Researcher: What is the target, and where does the binder sit?

Modeller: It is L-malyl-CoA/beta-methylmalyl-CoA lyase (citE1) from Haloarcula marismortui. The binder, a nanobody, is modelled against a site built from helices, loops and strands, with both hydrophobic and charged side chains.

Researcher: The target sequence is: MTRLCRTFQTAPAAIPNDNSAKFLVSGLTSKGFQAPDWLVPDIEDGTAPSMKDEAVDNIIEHIPDHADDFAGDILPRVEWAYDDANARERGIEQVTRLAEAVGEELDGFVFPKVGRLDDVRDAAGVIADAERDAGLPEGTLEMAIILETAPGRSDLREICQYATDSRLSGLVFGPVDYTAELGGRTLDGERPRWDGLLEALSNETSAADIVAIGGPFDQLFHERAGVTYYNAEGYADQVAYEATIGIDGSWSLHPKQTEQANRIHMPTVEEMERDLHKIESFNEAKREGTGAVVVDGQMVDEATYKNFANTVKTVRAIDETHPAQTEAYYDDDLLARARDVELIFG

The starting nanobody is: QVQLVESGGGLVQPGGSLRLSCAASGFTFSQYEMSWVRQPPGKGLEWVSYISESGGSTTYADSVEGRFTIIRDNDKKMVYLQMTSLKTEDTAVYYCARGFTVYYRGTYRYGMDVEGQGTQVTVSS

The two are predicted to dock like this:
Amino acid sequence: MTRLCRTFQTAPAAIPNDNSAKFLVSGLTSKGFQAPDWLVPDIEDGTAPSMKDEAVDNIIEHIPDHADDFAGDILPRVEWAYDDANARERGIEQVTRLAEAVGEELDGFVFPKVGRLDDVRDAAGVIADAERDAGLPEGTLEMAIILETAPGRSDLREICQYATDSRLSGLVFGPVDYTAELGGRTLDGERPRWDGLLEALSNETSAADIVAIGGPFDQLFHERAGVTYYNAEGYADQVAYEATIGIDGSWSLHPKQTEQANRIHMPTVEEMERDLHKIESFNEAKREGTGAVVVDGQMVDEATYKNFANTVKTVRAIDETHPAQTEAYYDDDLLARARDVELIFG
Amino acid sequence: QVQLVESGGGLVQPGGSLRLSCAASGFTFSQYEMSWVRQPPGKGLEWVSYISESGGSTTYADSVEGRFTIIRDNDKKMVYLQMTSLKTEDTAVYYCARGFTVYYRGTYRYGMDVEGQGTQVTVSS
């Protein structure tokens, strides 16, 4: 895994408040495990229709003040919809304005409500045009899309195959809009799970070597005797499920969710100990002229070594971006071993 | 570690006054909204009061409005509940709670994530 994306945190870029950029700035300045891998300043569903221009203004104003200190990636979600020419026109304007004003500080854009592959190509073309107009090198800005329409779902494989030689680097699931388009319903508080879609998403993105990100968990709070409490357990359960089926990252609506998702997506201390031990044992055998070893009942050879190396590569990617997180999560000796071990085969 | 420690409870006559205190540690206090909740004898929790991060916005349950005042001091990392005109119905364990707000799909949604051990207030006639 080479693209770090444990967390996709949307932050409304404007809210009805005297400090309209409150949540945008909070996302840009979060520390420790509350710092997301992907921050998504949200012009689209996170911002009221009357405040879209203010949202763009807030991004332009605040990104330069914080980008140098923000370790993750910044990808605004612009307006778009495969079946709404006005939304597409506003999205084009938003990408154009943002690339011109702050394109050197941004890592890309997120496009919602994409349709079939041709619509995805159109969105990528909008970014390419904006790069050219802003004087940015071709390919500077990446693209992520939200899979939340029936036509998008129908072309999932084709869209992922398109990513092989394009700026498309991630697909994100949008369950609310997807359910609505299919005519799905919530009965007795039960929301659709969409497990089959999530499994397909994990499969097709893995085949294309791009990232898959799960949908938001909007059961944010639950009531107990008339008092509202944060639903930490519900979110943790969804993130754990996503991780077990190979979804690379989780959608977060707030730094509290980001902290949980970042921790759950860390390789565990047990996984790290196990895989480091296997790597270290094989490296020792190679230096002594022994071709393979058996560790915990498993033959370690070149083919299986790469599986264990992936754990170390993941930890190194997190450590490079967020050393405060790895230093808090792993003890000093374990982390030093992960940093120092030679990866003979990648 | 996130900690909230309440104090200032006690026995008071109806019509009397008390001031509860809550000392916060282990987090960036000024970035969080704070609330008081209470649990009357043999009953569930009920919300009492809320105060925004800056202290500029406060709200109260109908049963205490006009009698209780929530105050915060971000420099000292303290929340207070000034209670006056106390009634026997105010008898409860009072908890200080930390919370946060999410703006999602056009609405603000608030909830609490940490509460203290509580302090007993008894109003006896």

Modeller: Residues are numbered sequentially along each chain, not by an antibody scheme. Every structure and outcome here is a computed prediction, judged at the interface, rather than a measurement.

Researcher: What does the nanobody edit T59Y do?

Modeller: T59 has no consistent contact with the target. The edit is predicted to be tolerated, and the starting design remains the current lead. The tyrosine finds no partner either, which probably explains the tie.

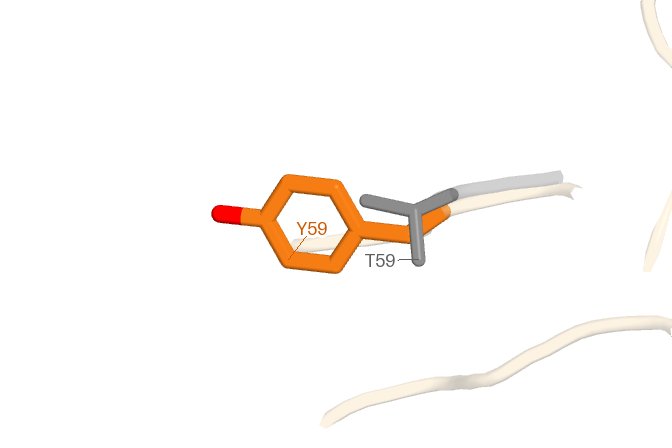
T59Y is shown with the old side chain gray and the new one orange; target residues, blue in close-ups, are too distant to appear here. In every panel, a dashed line is a polar contact in that particular model; the description keeps to bonds found in a majority of the models.

Researcher: And E115W?

Modeller: E115 lies against target Y229 and hydrogen-bonds to it. The design ranks about level and is not kept. Tryptophan rests on target V227 instead, so a hydrophobic contact may simply replace a polar one.

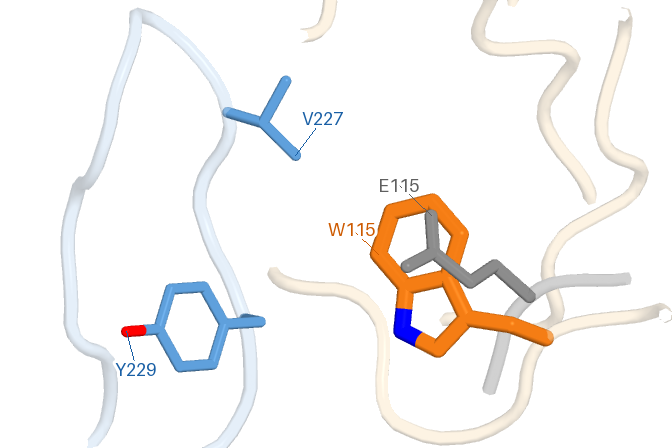
E115W is shown with target V227 and Y229.

Researcher: What about Q31R with R109K?

Modeller: Q31 has no regular partner, while R109 leans on target F221. Predicted binding is essentially unchanged, so the starting design stays. R31 hydrogen-bonds to target S26, T29 and S30, and K109 still meets F221. Extra hydrogen bonds evidently need not improve a design.

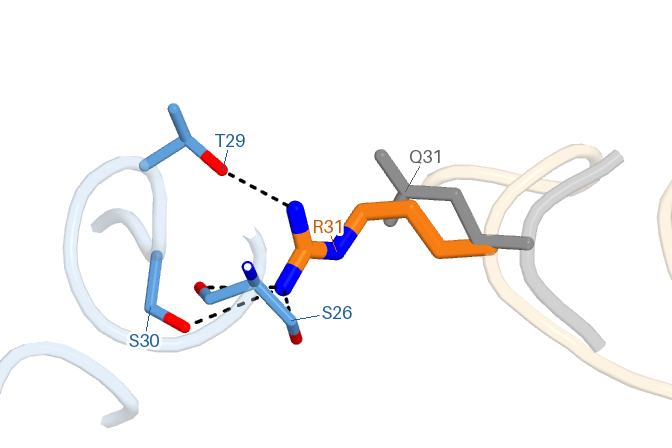
Q31R is shown with target S26, T29 and S30.

Researcher: How does Y104I fare?

Modeller: Y104 sits against target D218 and L253. The edit is predicted to be tolerated but is not adopted. Isoleucine keeps L253 and trades D218 for target L220, suggesting that an aliphatic side chain can stand in for the ring beside these leucines.

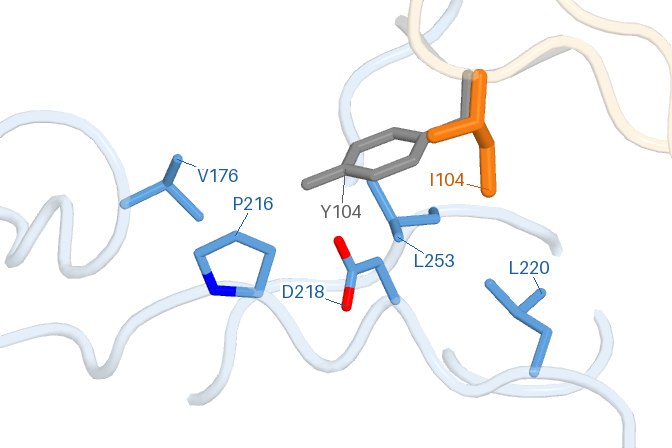
Y104I is shown with target V176, P216, D218, L220 and L253.

Researcher: And Q31R by itself?

Modeller: It again replaces a glutamine without a partner. This design ranks slightly higher and becomes the current lead. R31 hydrogen-bonds to target T29, plausibly because arginine is long enough to reach the hydroxyl. So small a benefit may have been masked alongside R109K.

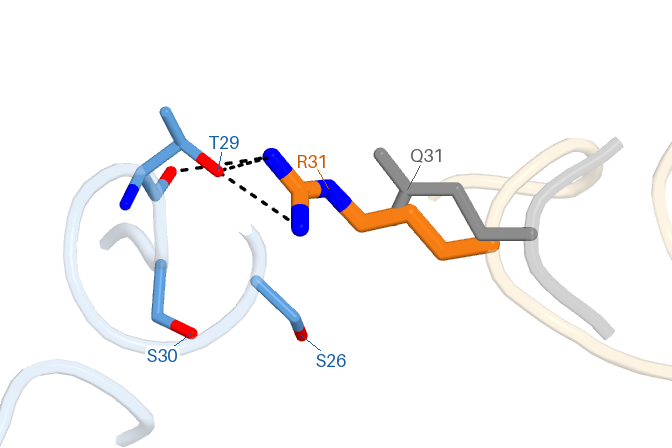
Q31R is shown beside target S26, T29 and S30.

Researcher: What happens with Y32W and T59Y?

Modeller: Y32 hydrogen-bonds to target Q34, and T59 is off the interface. The design ties with the current lead, which stays. W32 lies against target H254 and K256 instead of Q34, while binder E115 loses its hydrogen bond to target Y229. The gains and losses may cancel.

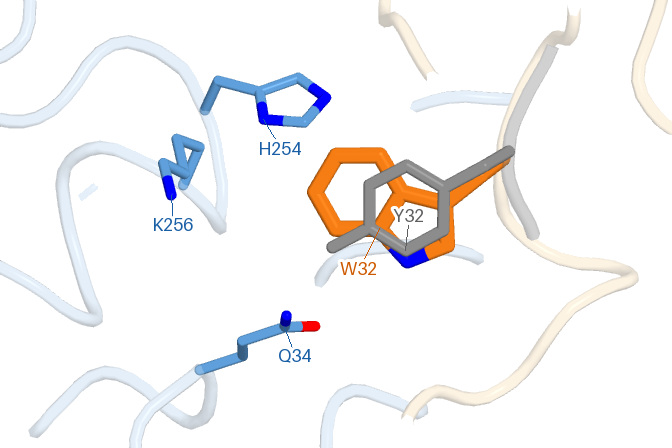
Y32W is shown with target Q34, H254 and K256.

Researcher: Suppose Y32W comes with T84D?

Modeller: Y32 has its bond to target Q34, and T84 makes no lasting contact. The ranking hardly moves, and neither edit is kept. W32 again meets target H254 and K256 while D84 stays unengaged, so this looks like another even exchange.

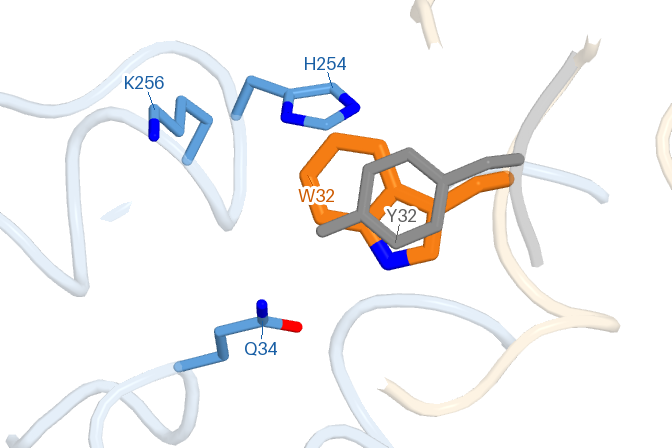
Y32W is shown near target Q34, H254 and K256.

Researcher: What about Y32L, Y104N and Y108I together?

Modeller: Y32 bonds to target Q34, and Y104 touches target D218 and L253. Y108 covers target I15 and P16 and hydrogen-bonds to the P16 backbone. Predicted binding is far weaker, and the design is dropped. L32 and I108 have no stable contacts, N104 only grazes target D45 and L253, and binder Y103 loses target F23. Removing these rings probably strips away much of the packing, though no single edit can be blamed.

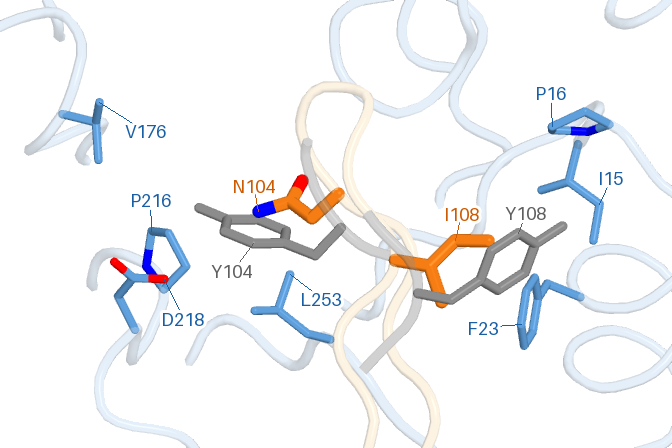
Y104N and Y108I are shown with target residues including I15, P16, F23, D218 and L253.

Researcher: How about T84D with E115W?

Modeller: T84 is away from the target, and E115 engages target Y229. The pair is predicted to be tolerated, leaving the current lead in place. D84 finds no partner and W115 shifts to target V227, apparently the same balanced trade as before.

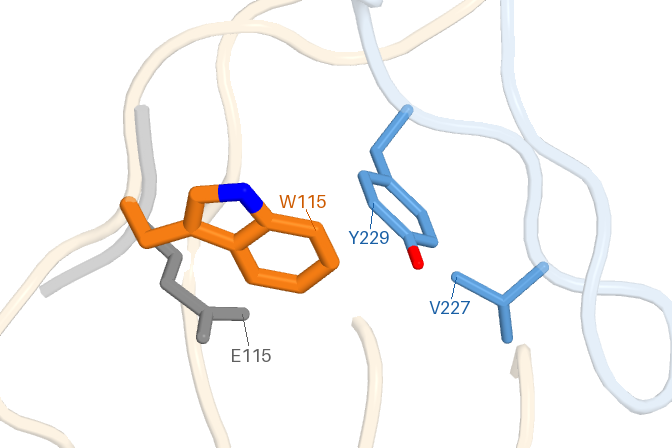
E115W is shown beside target V227 and Y229.

Researcher: And L45R with E115W?

Modeller: L45 only brushes target A225, V227 and Y229, while E115 bonds to Y229. This design is superior by the score and becomes the current lead, retaining Q31R. W115 now lies against both V227 and Y229, a hydrophobic surface that should suit its broad ring. Since E115W is neutral without L45R, the gain seems to come from the arginine or the combination. R45 makes the same faint contacts as leucine, so its own contacts do not explain it.

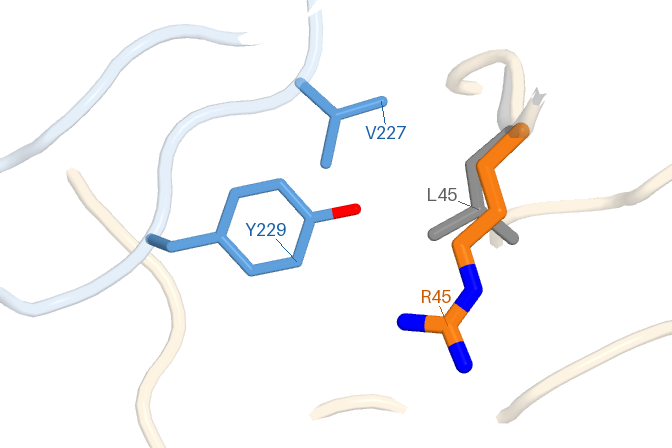
L45R is shown with target V227 and Y229.

Researcher: What do P40A and R109K do?

Modeller: P40 is outside the interface. R109 rests on target F221 and, in the current lead, hydrogen-bonds to the backbone of target D218. Predicted binding is about the same, and neither edit carries forward. A40 remains unengaged, and K109 keeps only F221, which suggests that the backbone bond is dispensable.

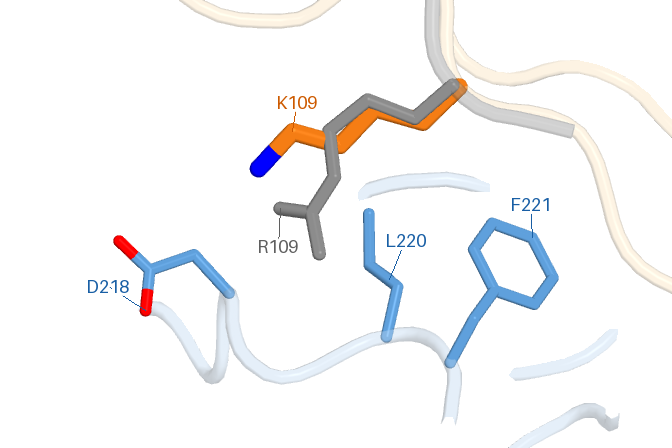
R109K is shown with target D218, L220 and F221.

Researcher: And D113Y?

Modeller: D113 touches target Y230 and forms a salt bridge with target K256. The edit is predicted to be severely damaging and is discarded. Tyrosine contacts target Y230, A232 and K256 and hydrogen-bonds to the lysine, but cannot balance its charge. Losing the salt bridge is the likely cause, although the added bulk may also disturb the loop.

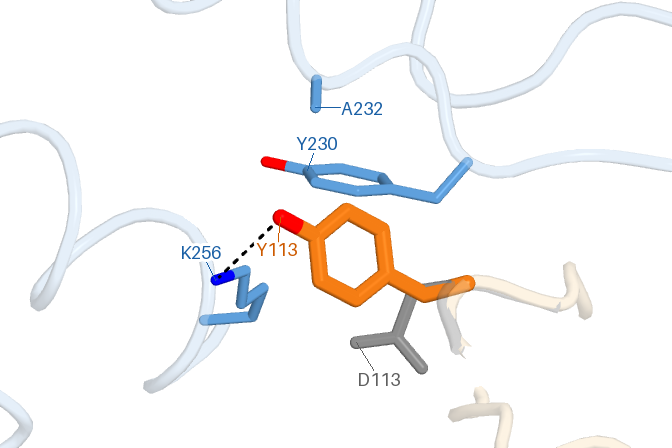
D113Y is shown with target Y230, A232 and K256.

Researcher: What comes of S30D, Y32W and E65K?

Modeller: S30 and E65 have no regular target partners, and Y32 bonds to target Q34. The combination is expected to help slightly and becomes the current lead. W32 settles against target H254 and K256, while D30 and K65 stay out of contact. W32 makes those same contacts in designs that only tie, so they do not explain the gain, and no one edit earns the credit.

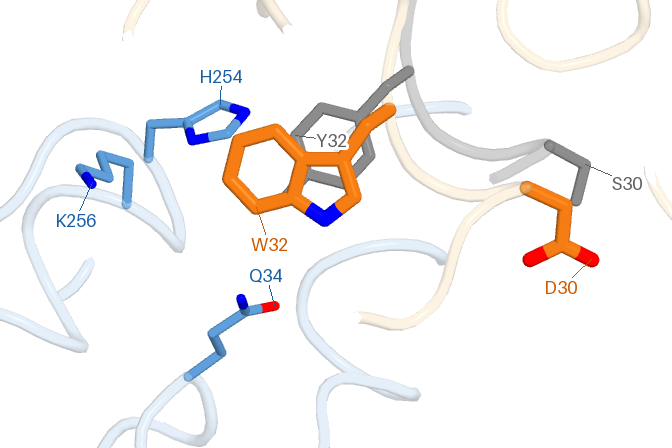
Y32W and S30D are shown with target Q34, H254 and K256.

Researcher: What about Y110V?

Modeller: Y110 only skims target F221 and T228. The design ranks lower, so the tyrosine stays. Valine skims the same residues, leaving no direct explanation. Binder Y108 loses target I15, however, hinting that a small, beta-branched residue at 110 supports the loop less well.

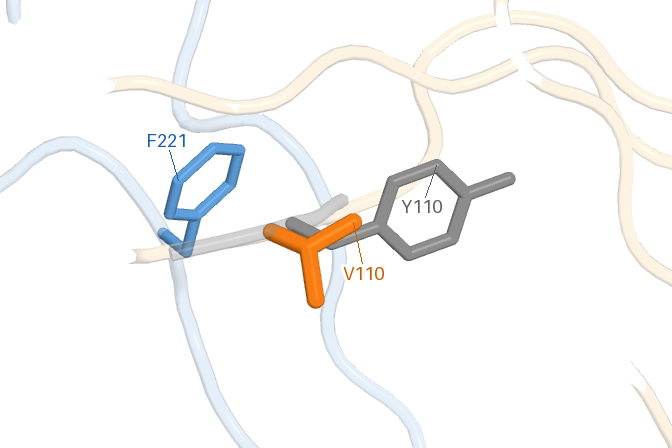
Y110V is shown with target F221.

Researcher: Which design is best overall?

Modeller: The one carrying S30D, Q31R, Y32W, L45R, E65K and E115W. It ranks far higher than the start, and its interface is predicted with confidence.

Its sequence is: QVQLVESGGGLVQPGGSLRLSCAASGFTFDRWEMSWVRQPPGKGREWVSYISESGGSTTYADSVKGRFTIIRDNDKKMVYLQMTSLKTEDTAVYYCARGFTVYYRGTYRYGMDVWGQGTQVTVSS

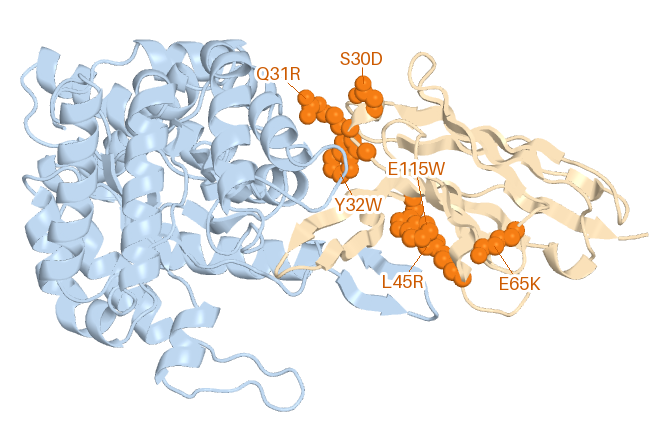
The final complex is shown with the target pale blue, the binder pale orange and the side chains that differ from the start as orange spheres.

Researcher: So what does this target want from a binder?

Modeller: The predictions favor an aromatic-rich long loop on the nanobody. Binder F100 lies against target F221, Y230, H254 and K256, and binder V102 against target L220 and H254. Binder Y103 and Y108 cover target I15 and P16, while binder M112 pairs its backbone with target T228 and Y230. Salt bridges join binder D113 to target K256 and binder E53 to target K22. Of these positions only 113 is edited alone, and there the small acidic side chain is strongly preferred to tyrosine.

Around that core, the predictions modestly favor arginine at binder position 31, within reach of target T29, and more clearly favor R45 together with W115 beside target V227 and Y229. W32 is slightly favored in company with D30 and K65. Position 104 accepts tyrosine or isoleucine, and 109 accepts arginine or lysine. The predictions argue against trading the charge at 113 for a ring, shrinking Y110 to valine, or replacing the tyrosines at 32, 104 and 108 with smaller residues all at once.